# A helical minibinder against Anopheles enhancer of yellow 2

The starting design is a 75-residue minibinder with two helices. Its long first helix lies across the helical surface of the target, the Anopheles transcription factor enhancer of yellow 2, while the second covers one end of the site.

Target sequence: MYSKSTDQITLLHGDRVRLKHLLRTRLVECGWTEQVKLLGRKAIIDGGETNVDNIIQKITPEARGLIPDLVKKELLEKIRLILQEQQRRDILKRKDELKKKDEHRKKEDFMKKDTK

Starting binder: QEEEEGEEEEIERLLDKLILKEAGKLAIQALLEMLKEIMRRRGKKGKKPSKEFEELYRKFEKAGERMMEEAEEEE

Predicted structure:
Amino acid sequence: MYSKSTDQITLLHGDRVRLKHLLRTRLVECGWTEQVKLLGRKAIIDGGETNVDNIIQKITPEARGLIPDLVKKELLEKIRLILQEQQRRDILKRKDELKKKDEHRKKEDFMKKDTK
Amino acid sequence: QEEEEGEEEEIERLLDKLILKEAGKLAIQALLEMLKEIMRRRGKKGKKPSKEFEELYRKFEKAGERMMEEAEEEE
């Protein structure tokens, strides 16, 4: 709660898992996986690259660039809906905490009167 | 208004962060699948993979396992 600011908003674990599954599913469906395999074949088989770290650092940015805009837009919308639901739950939680805080303060004031 | 634009930028930041981490993992998994398929095809043709190719495959497999463990710890 207190560690969350507008520049540090994070997704809940379950939401991240669902978004990861959605991303994976869409990338397989659109042929992205086969495009990445082609990039790897060019670098390793045709290019003769044998250093794993070099291969990863070369291919990873190209693979991200191959992600279709339609997939990105779908993920963006899902994130928007998730954050709207988080905001709704946070508002309800704050209202409940304020209600409990007011009830606790009323109990304290009442107890002070009784102790004369 | 300006608050709505700030929210949209934050949503885009979260998308970029997700893609950066997860697409990288998926790319490595795809490369491992490609290497496995090449080794399987050469086995069917009776061809022996080179020592360098087998070593590359093993190094990729270890790197993939390491990345999966690190990603789970960060989450």

Binder Ile11, Leu14 and Leu15 gather around target Ile79. Farther along, binder Leu26 meets target Trp32 and binder Leu31 meets target Ile59. From the second helix, binder Leu56 and Phe60 rest against target Ile44 and Ile55.

All structures are computed, and each effect comes from comparing predicted interfaces rather than from measurement. Each variant is built on the reference, the best design so far. Residues belong to the binder unless marked as the target's.

## 1. Positions 8, 23 and 27

With Glu8 to Lys, Ala23 to Pro and Ala27 to Phe, predicted affinity turns out lower. Phe27 reaches target Val36, Ile56 and Ile59, but Leu31 loses target Ile59. Lys8 gives up the salt bridge to target Arg80, and proline may strain the helix.

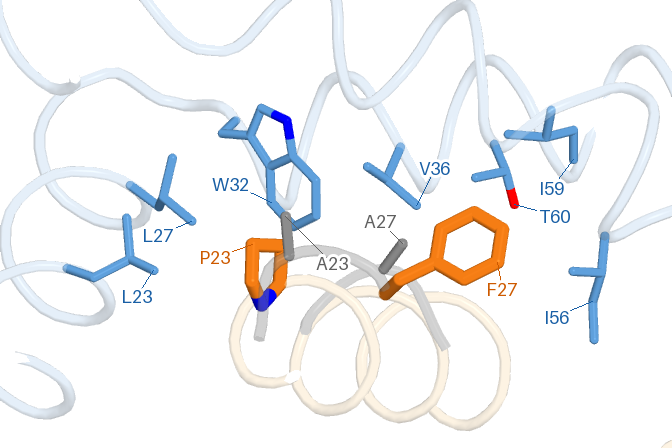
Ala27 to Phe and Ala23 to Pro near target Trp32, Val36 and Ile59, with old side chains gray, new ones orange and target residues blue. These views use one predicted model apiece and draw its polar contacts as dashes; the text follows the consensus of the predictions, so the two can differ.

## 2. Positions 13, 14, 22 and 30

Given Arg13 to His, Leu14 to Met, Glu22 to Lys and Ala30 to Tyr, the modelled hold loosens sharply. Met14 keeps target Ile79 but loses target Leu11 and Leu83. Tyr30 trades target Val36 for target Trp32, Thr33 and Lys37, suggesting that a ring overfills alanine's space.

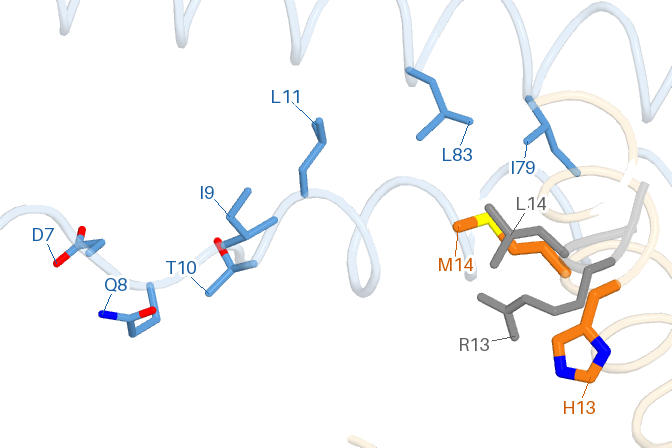
Leu14 to Met and Arg13 to His beside target Ile9, Leu11, Ile79 and Leu83.

## 3. Positions 28, 31 and 60

The form carrying Ile28 to Tyr, Leu31 to Arg and Phe60 to His is predicted to perform far worse than the reference. It finds no reliable placement. The original residues cover target Ile56, Ile59 and neighboring aliphatic side chains, a surface that probably suits polar groups poorly.

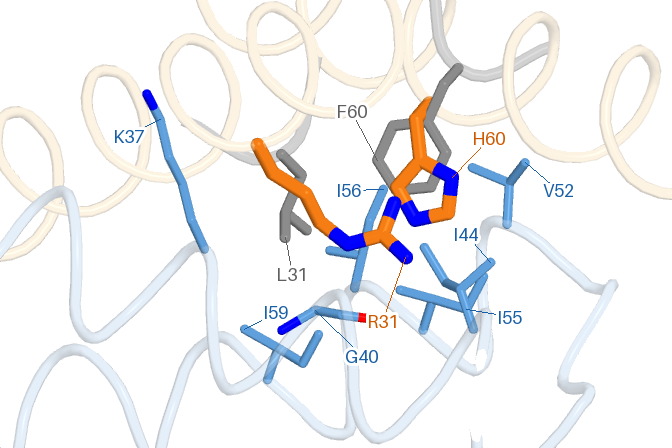
Leu31 to Arg and Phe60 to His, overlaid on the earlier pose near target Ile44, Ile55 and Ile59.

## 4. Positions 10, 22, 27 and 75

With Glu10 to Asn, Glu22 to Val, Ala27 to Met and Glu75 to Val, the predicted grip is tighter. Met27 reaches target Val36, Ile56 and Ile59, while Val22 adds target Arg24. The extra nonpolar packing may outweigh Glu75's lost salt bridge to target Lys20. All four substitutions enter the reference.

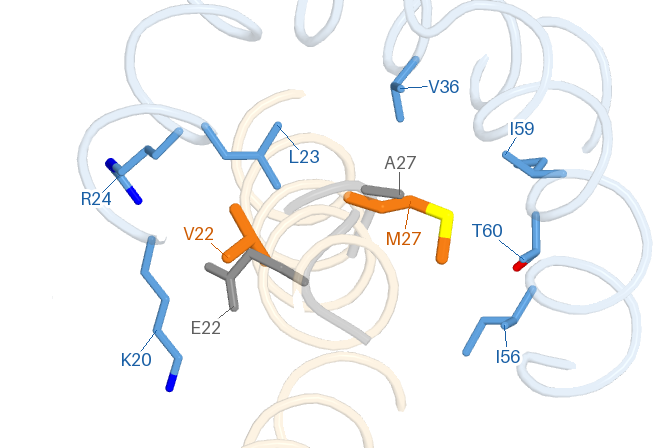
Ala27 to Met and Glu22 to Val with target Leu23, Arg24, Val36 and Ile59.

## 5. Positions 1, 26, 31 and 33

Upon Gln1 to Tyr, Leu26 to Pro, Leu31 to Glu and Glu33 to Phe, the modelled complex forms far less readily. No dependable pose emerges. Proline may disrupt the helix beside target Trp32, Glu31 would put charge against target Val36 and Ile59, and Phe33 cannot pair with target Lys37.

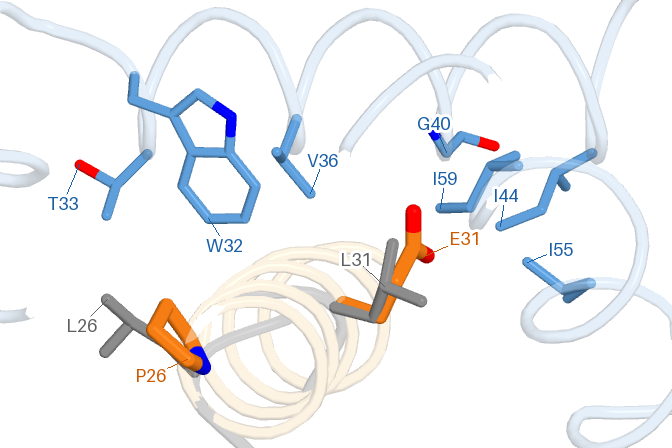
Leu31 to Glu and Leu26 to Pro near target Trp32, Val36 and Ile59.

## 6. Positions 7, 19, 27 and 56

Together, Glu7 to Tyr, Ile19 to Glu, Met27 to Tyr and Leu56 to Phe are predicted to destabilize binding strongly. Glu19 gains a salt bridge to target Arg64, but the binder shifts and Tyr27 lacks methionine's contact with target Ile56. The rigid rings may be hard to accommodate.

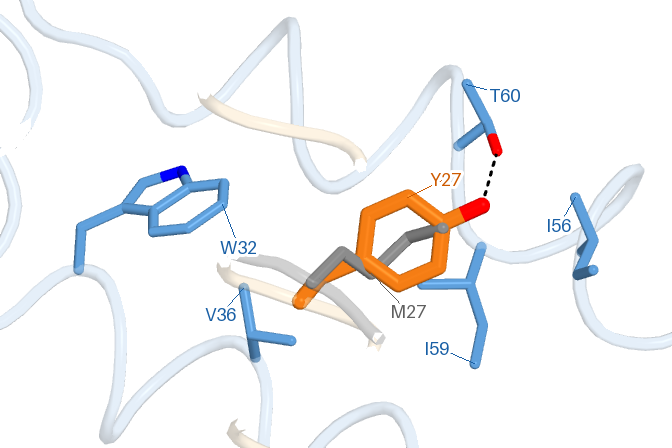
Met27 to Tyr beside target Val36, Ile56 and Ile59.

## 7. Positions 15, 22, 33 and 59

Following Leu15 to Tyr, Val22 to Trp, Glu33 to Leu and Lys59 to Ile, computed affinity is lower. Tyr15 and Leu14 both lose target Ile79, and the salt bridge to target Lys37 disappears. Trp22 reaches target Arg16 and Leu19, apparently without compensating.

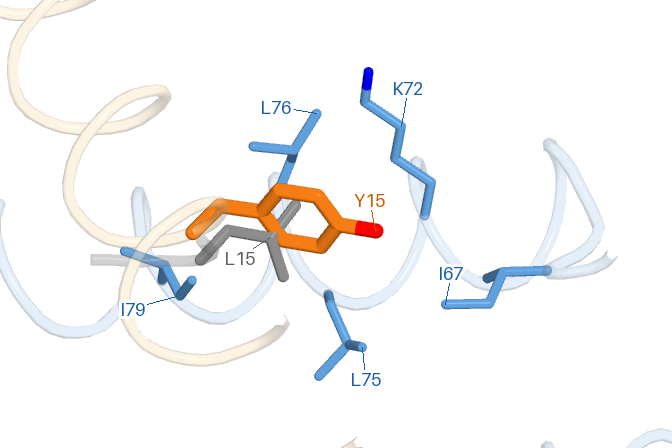
Leu15 to Tyr among target Lys72, Leu75, Leu76 and Ile79.

## 8. Positions 29, 37, 41 and 60

With Gln29 to Trp, Glu37 to Met, Arg41 to His and Phe60 to Lys, the hold is expected to weaken greatly. The binder's placement becomes uncertain. Gln29's hydrogen bond to target Arg24 is removed, and lysine probably cannot replace phenylalanine against target Val52, Ile55 and Ile56.

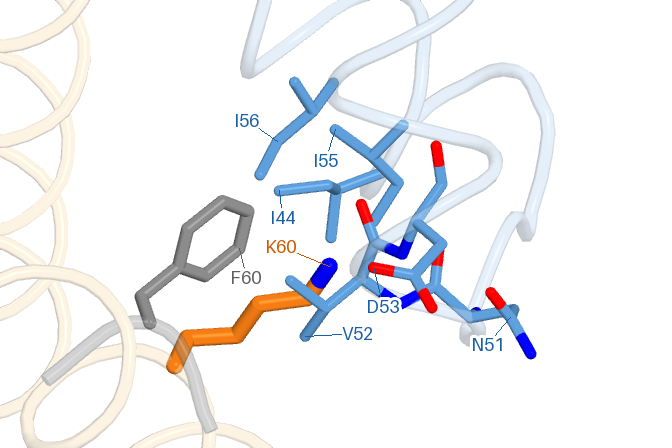
Phe60 to Lys, overlaid on the earlier pose by target Val52, Ile55 and Ile56.

## 9. Positions 11, 18 and 52

The variant with Ile11 to Ala, Leu18 to Met and Glu52 to Lys is predicted to outperform the reference. Ala11 releases target Leu76, which Glu12 now meets, and Arg13 hydrogen-bonds to the backbone of target Ile9. A smaller residue 11 may let the helix settle, although Met18 loses target Leu23. All three substitutions carry forward.

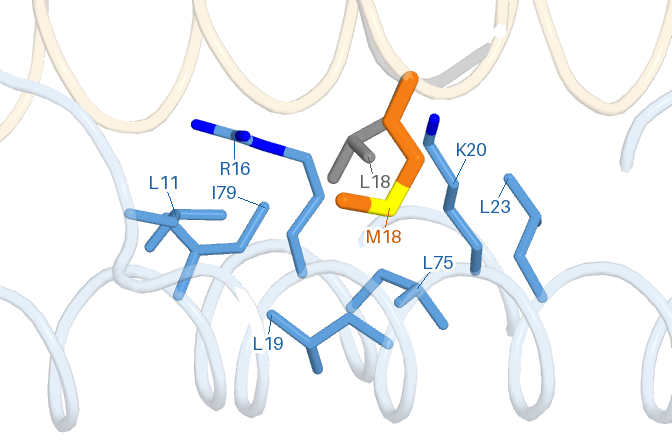
Leu18 to Met near target Leu19, Lys20 and Leu23.

## 10. Positions 26, 32 and 73

After Leu26 to Gln, Leu32 to Val and Glu73 to Ala, the modelled grip is looser. Only position 26 touches the target steadily. Glutamine hydrogen-bonds to the backbone of target Arg24 but loses target Val28 and Thr33, suggesting that nonpolar coverage matters more here.

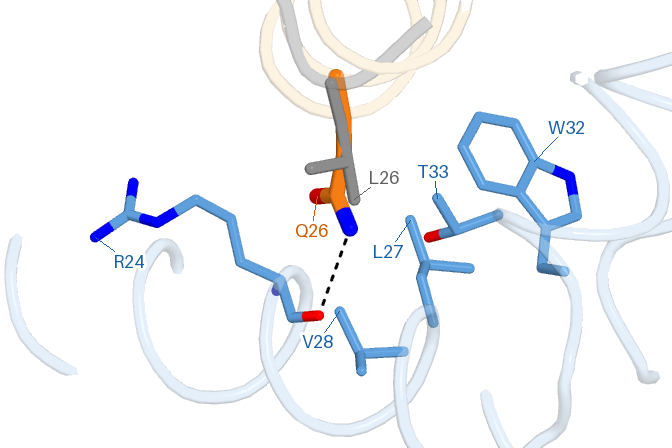
Leu26 to Gln with target Arg24, Val28, Trp32 and Thr33.

## 11. Positions 17, 26 and 27

Upon Lys17 to Arg, Leu26 to Glu and Met27 to Ala, the complex is predicted to form less readily. Glu26 makes a salt bridge with target Arg24 but abandons target Leu27, Val28 and Thr33, while Ala27 loses target Ile59. Again, a polar bond seems a poor exchange for leucine's packing.

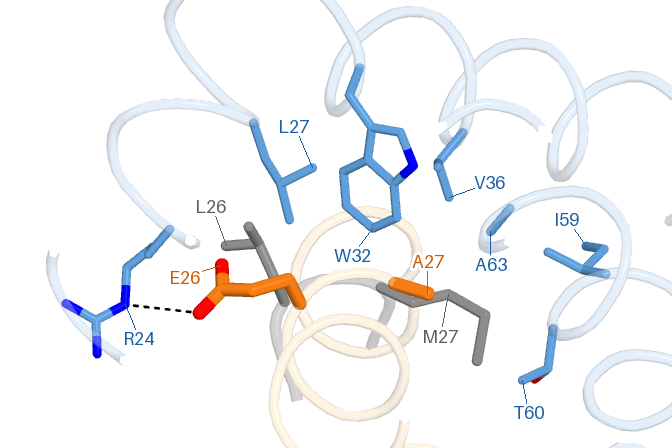
Leu26 to Glu and Met27 to Ala near target Arg24, Trp32 and Val36.

## 12. Positions 24, 34 and 42

The combination of Gly24 to Lys, Met34 to Phe and Arg42 to Ala is computed to destabilize binding. Phe34 keeps methionine's partners and adds target Ile44, while positions 24 and 42 make no lasting contact. Ile19 loses target Arg64, but the contacts offer no clear explanation.

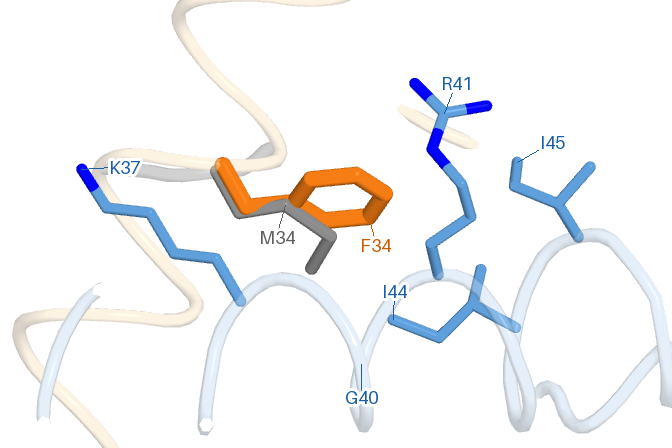
Met34 to Phe beside target Lys37, Arg41 and Ile44.

## 13. Positions 15, 22, 33 and 56

With Leu15 to Phe, Val22 to Ile, Glu33 to His and Leu56 to Ile, predicted affinity is much lower. Phe15 and Ile56 retain their partners, but Ile22 loses target Arg24, and His33 reduces the salt bridge with target Lys37 to a hydrogen bond. Ala11 also loses target Ile79, perhaps displaced by the nearby ring.

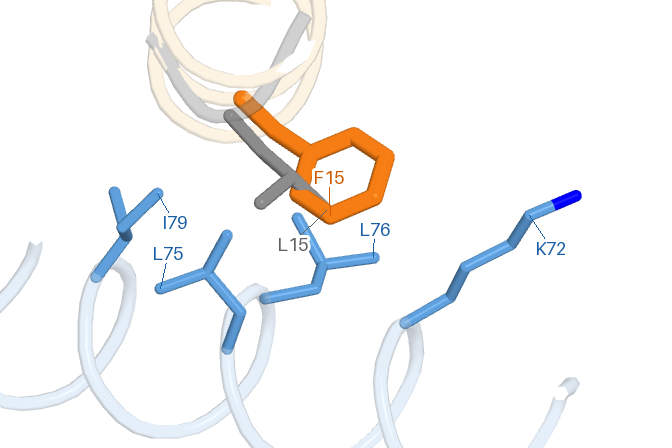
Leu15 to Phe among target Lys72, Leu75, Leu76 and Ile79.

## 14. Positions 23, 30, 34 and 59

Given Ala23 to Trp, Ala30 to Tyr, Met34 to Trp and Lys59 to Tyr, the modelled hold loosens drastically. No convincing arrangement is found. The two alanines sit against target Trp32 and Val36, where large rings may force the helix away.

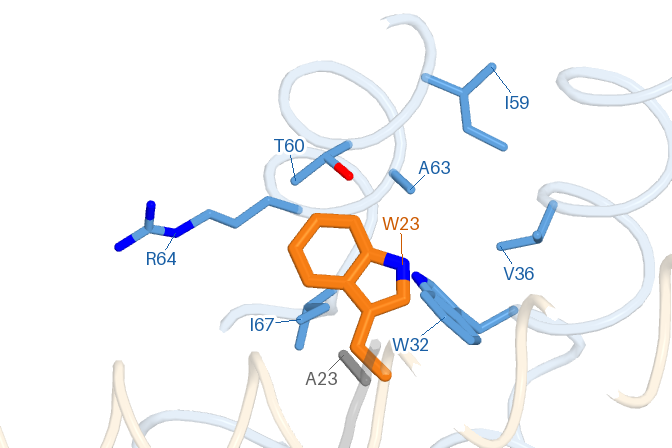
Ala23 to Trp near target Trp32, Arg64 and Ile67.

## 15. Positions 23, 27 and 34

The form with Ala23 to Gly, Met27 to Ala and Met34 to Phe is predicted to perform about as well as the reference, which stays. Packing on target Trp32 and Val36 thins, while Phe34 adds target Ile44. These changes may offset each other, and Met27 appears dispensable in this setting.

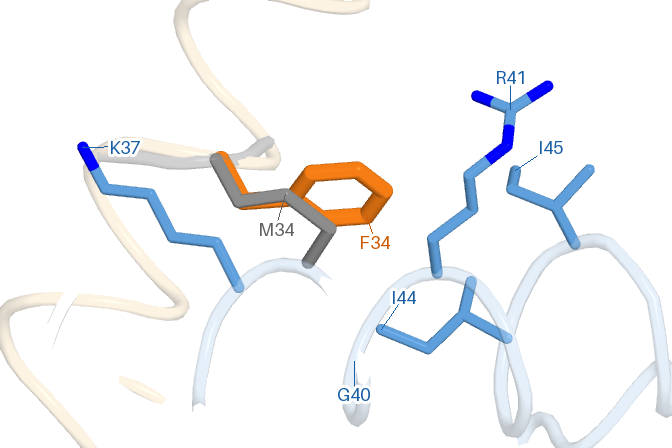
Met34 to Phe with target Gly40, Arg41 and Ile44.

## 16. Positions 12, 14, 20 and 21

With Glu12 to Ala, Leu14 to Met, Leu20 to Met and Lys21 to His, the computed grip is essentially unchanged, and the reference stays. Ala12 only grazes target Leu76, while Met20 engages target Arg64. Met14 keeps leucine's partners and adds target Thr10, so it probably does not explain variant 2 alone.

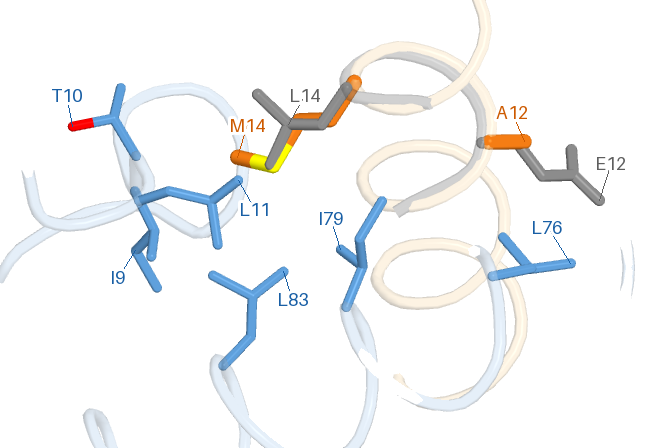
Leu14 to Met and Glu12 to Ala near target Leu11, Leu76 and Ile79.

## 17. Positions 8, 11 and 60

Upon Glu8 to Lys, Ala11 to Thr and Phe60 to Tyr, the modelled complex forms much less readily. Thr11 keeps alanine's partners, but Tyr60 loses target Ile56 and Phe53 loses target Ile44. The hydroxyl may suit this nonpolar patch poorly, and Lys8 may be repelled by target Arg80.

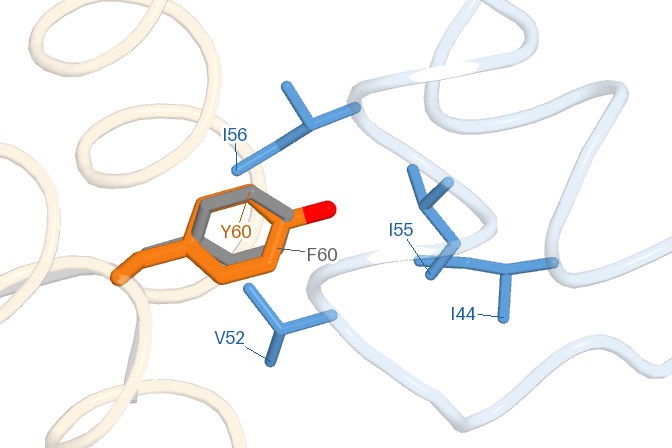
Phe60 to Tyr against target Ile44, Val52, Ile55 and Ile56.

## 18. Positions 3, 53, 59 and 71

Together, Glu3 to Asp, Phe53 to His, Lys59 to Tyr and Ala71 to Val are predicted to destabilize binding. The shorter Asp3 loses the hydrogen bond to target Gln87, and His53 only brushes target Ile44. Either loss could contribute, while Tyr59 simply keeps target Val52.

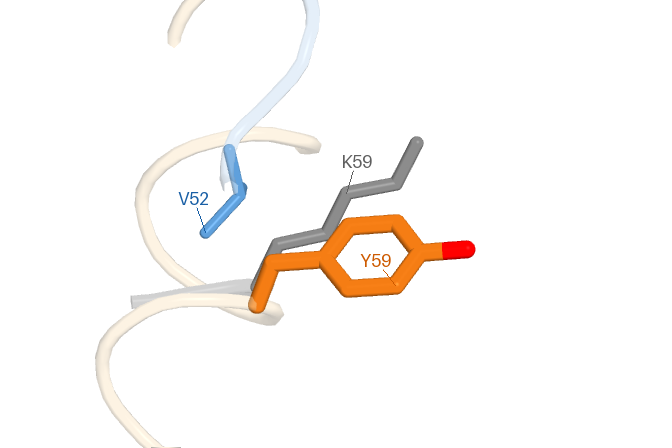
Lys59 to Tyr beside target Val52.

## The final design

Variant 9 is the best design, combining its substitutions with those of variant 4, and is predicted to bind better than the start.

Final binder: QEEEEGEEENAERLLDKMILKVAGKLMIQALLEMLKEIMRRRGKKGKKPSKKFEELYRKFEKAGERMMEEAEEEV

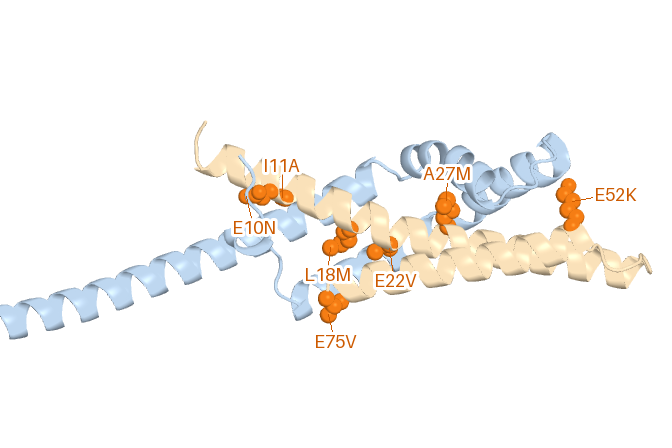
The final complex, with target pale blue, binder pale orange and side chains that differ from the start as orange spheres.

## What this target wants

Every variant changes several residues, so individual preferences remain inferences. The predictions favor a continuous nonpolar face: Leu14 or Met14 with Leu15 around target Ile79, Leu26 by target Trp32, Leu31 on target Val36 and Ile59, and Phe60 over target Val52, Ile55 and Ile56. Phe53 and Leu56 cover target Ile44.

They also favor small residues at 11, 23 and 30, valine at 22, methionine or alanine at 27, and Glu33 opposite target Lys37. They disfavor proline in the first helix, aromatic rings at 15, 23, 27 and 30, and polar groups at 26, 31 and 60, even where these offer a new hydrogen bond or salt bridge.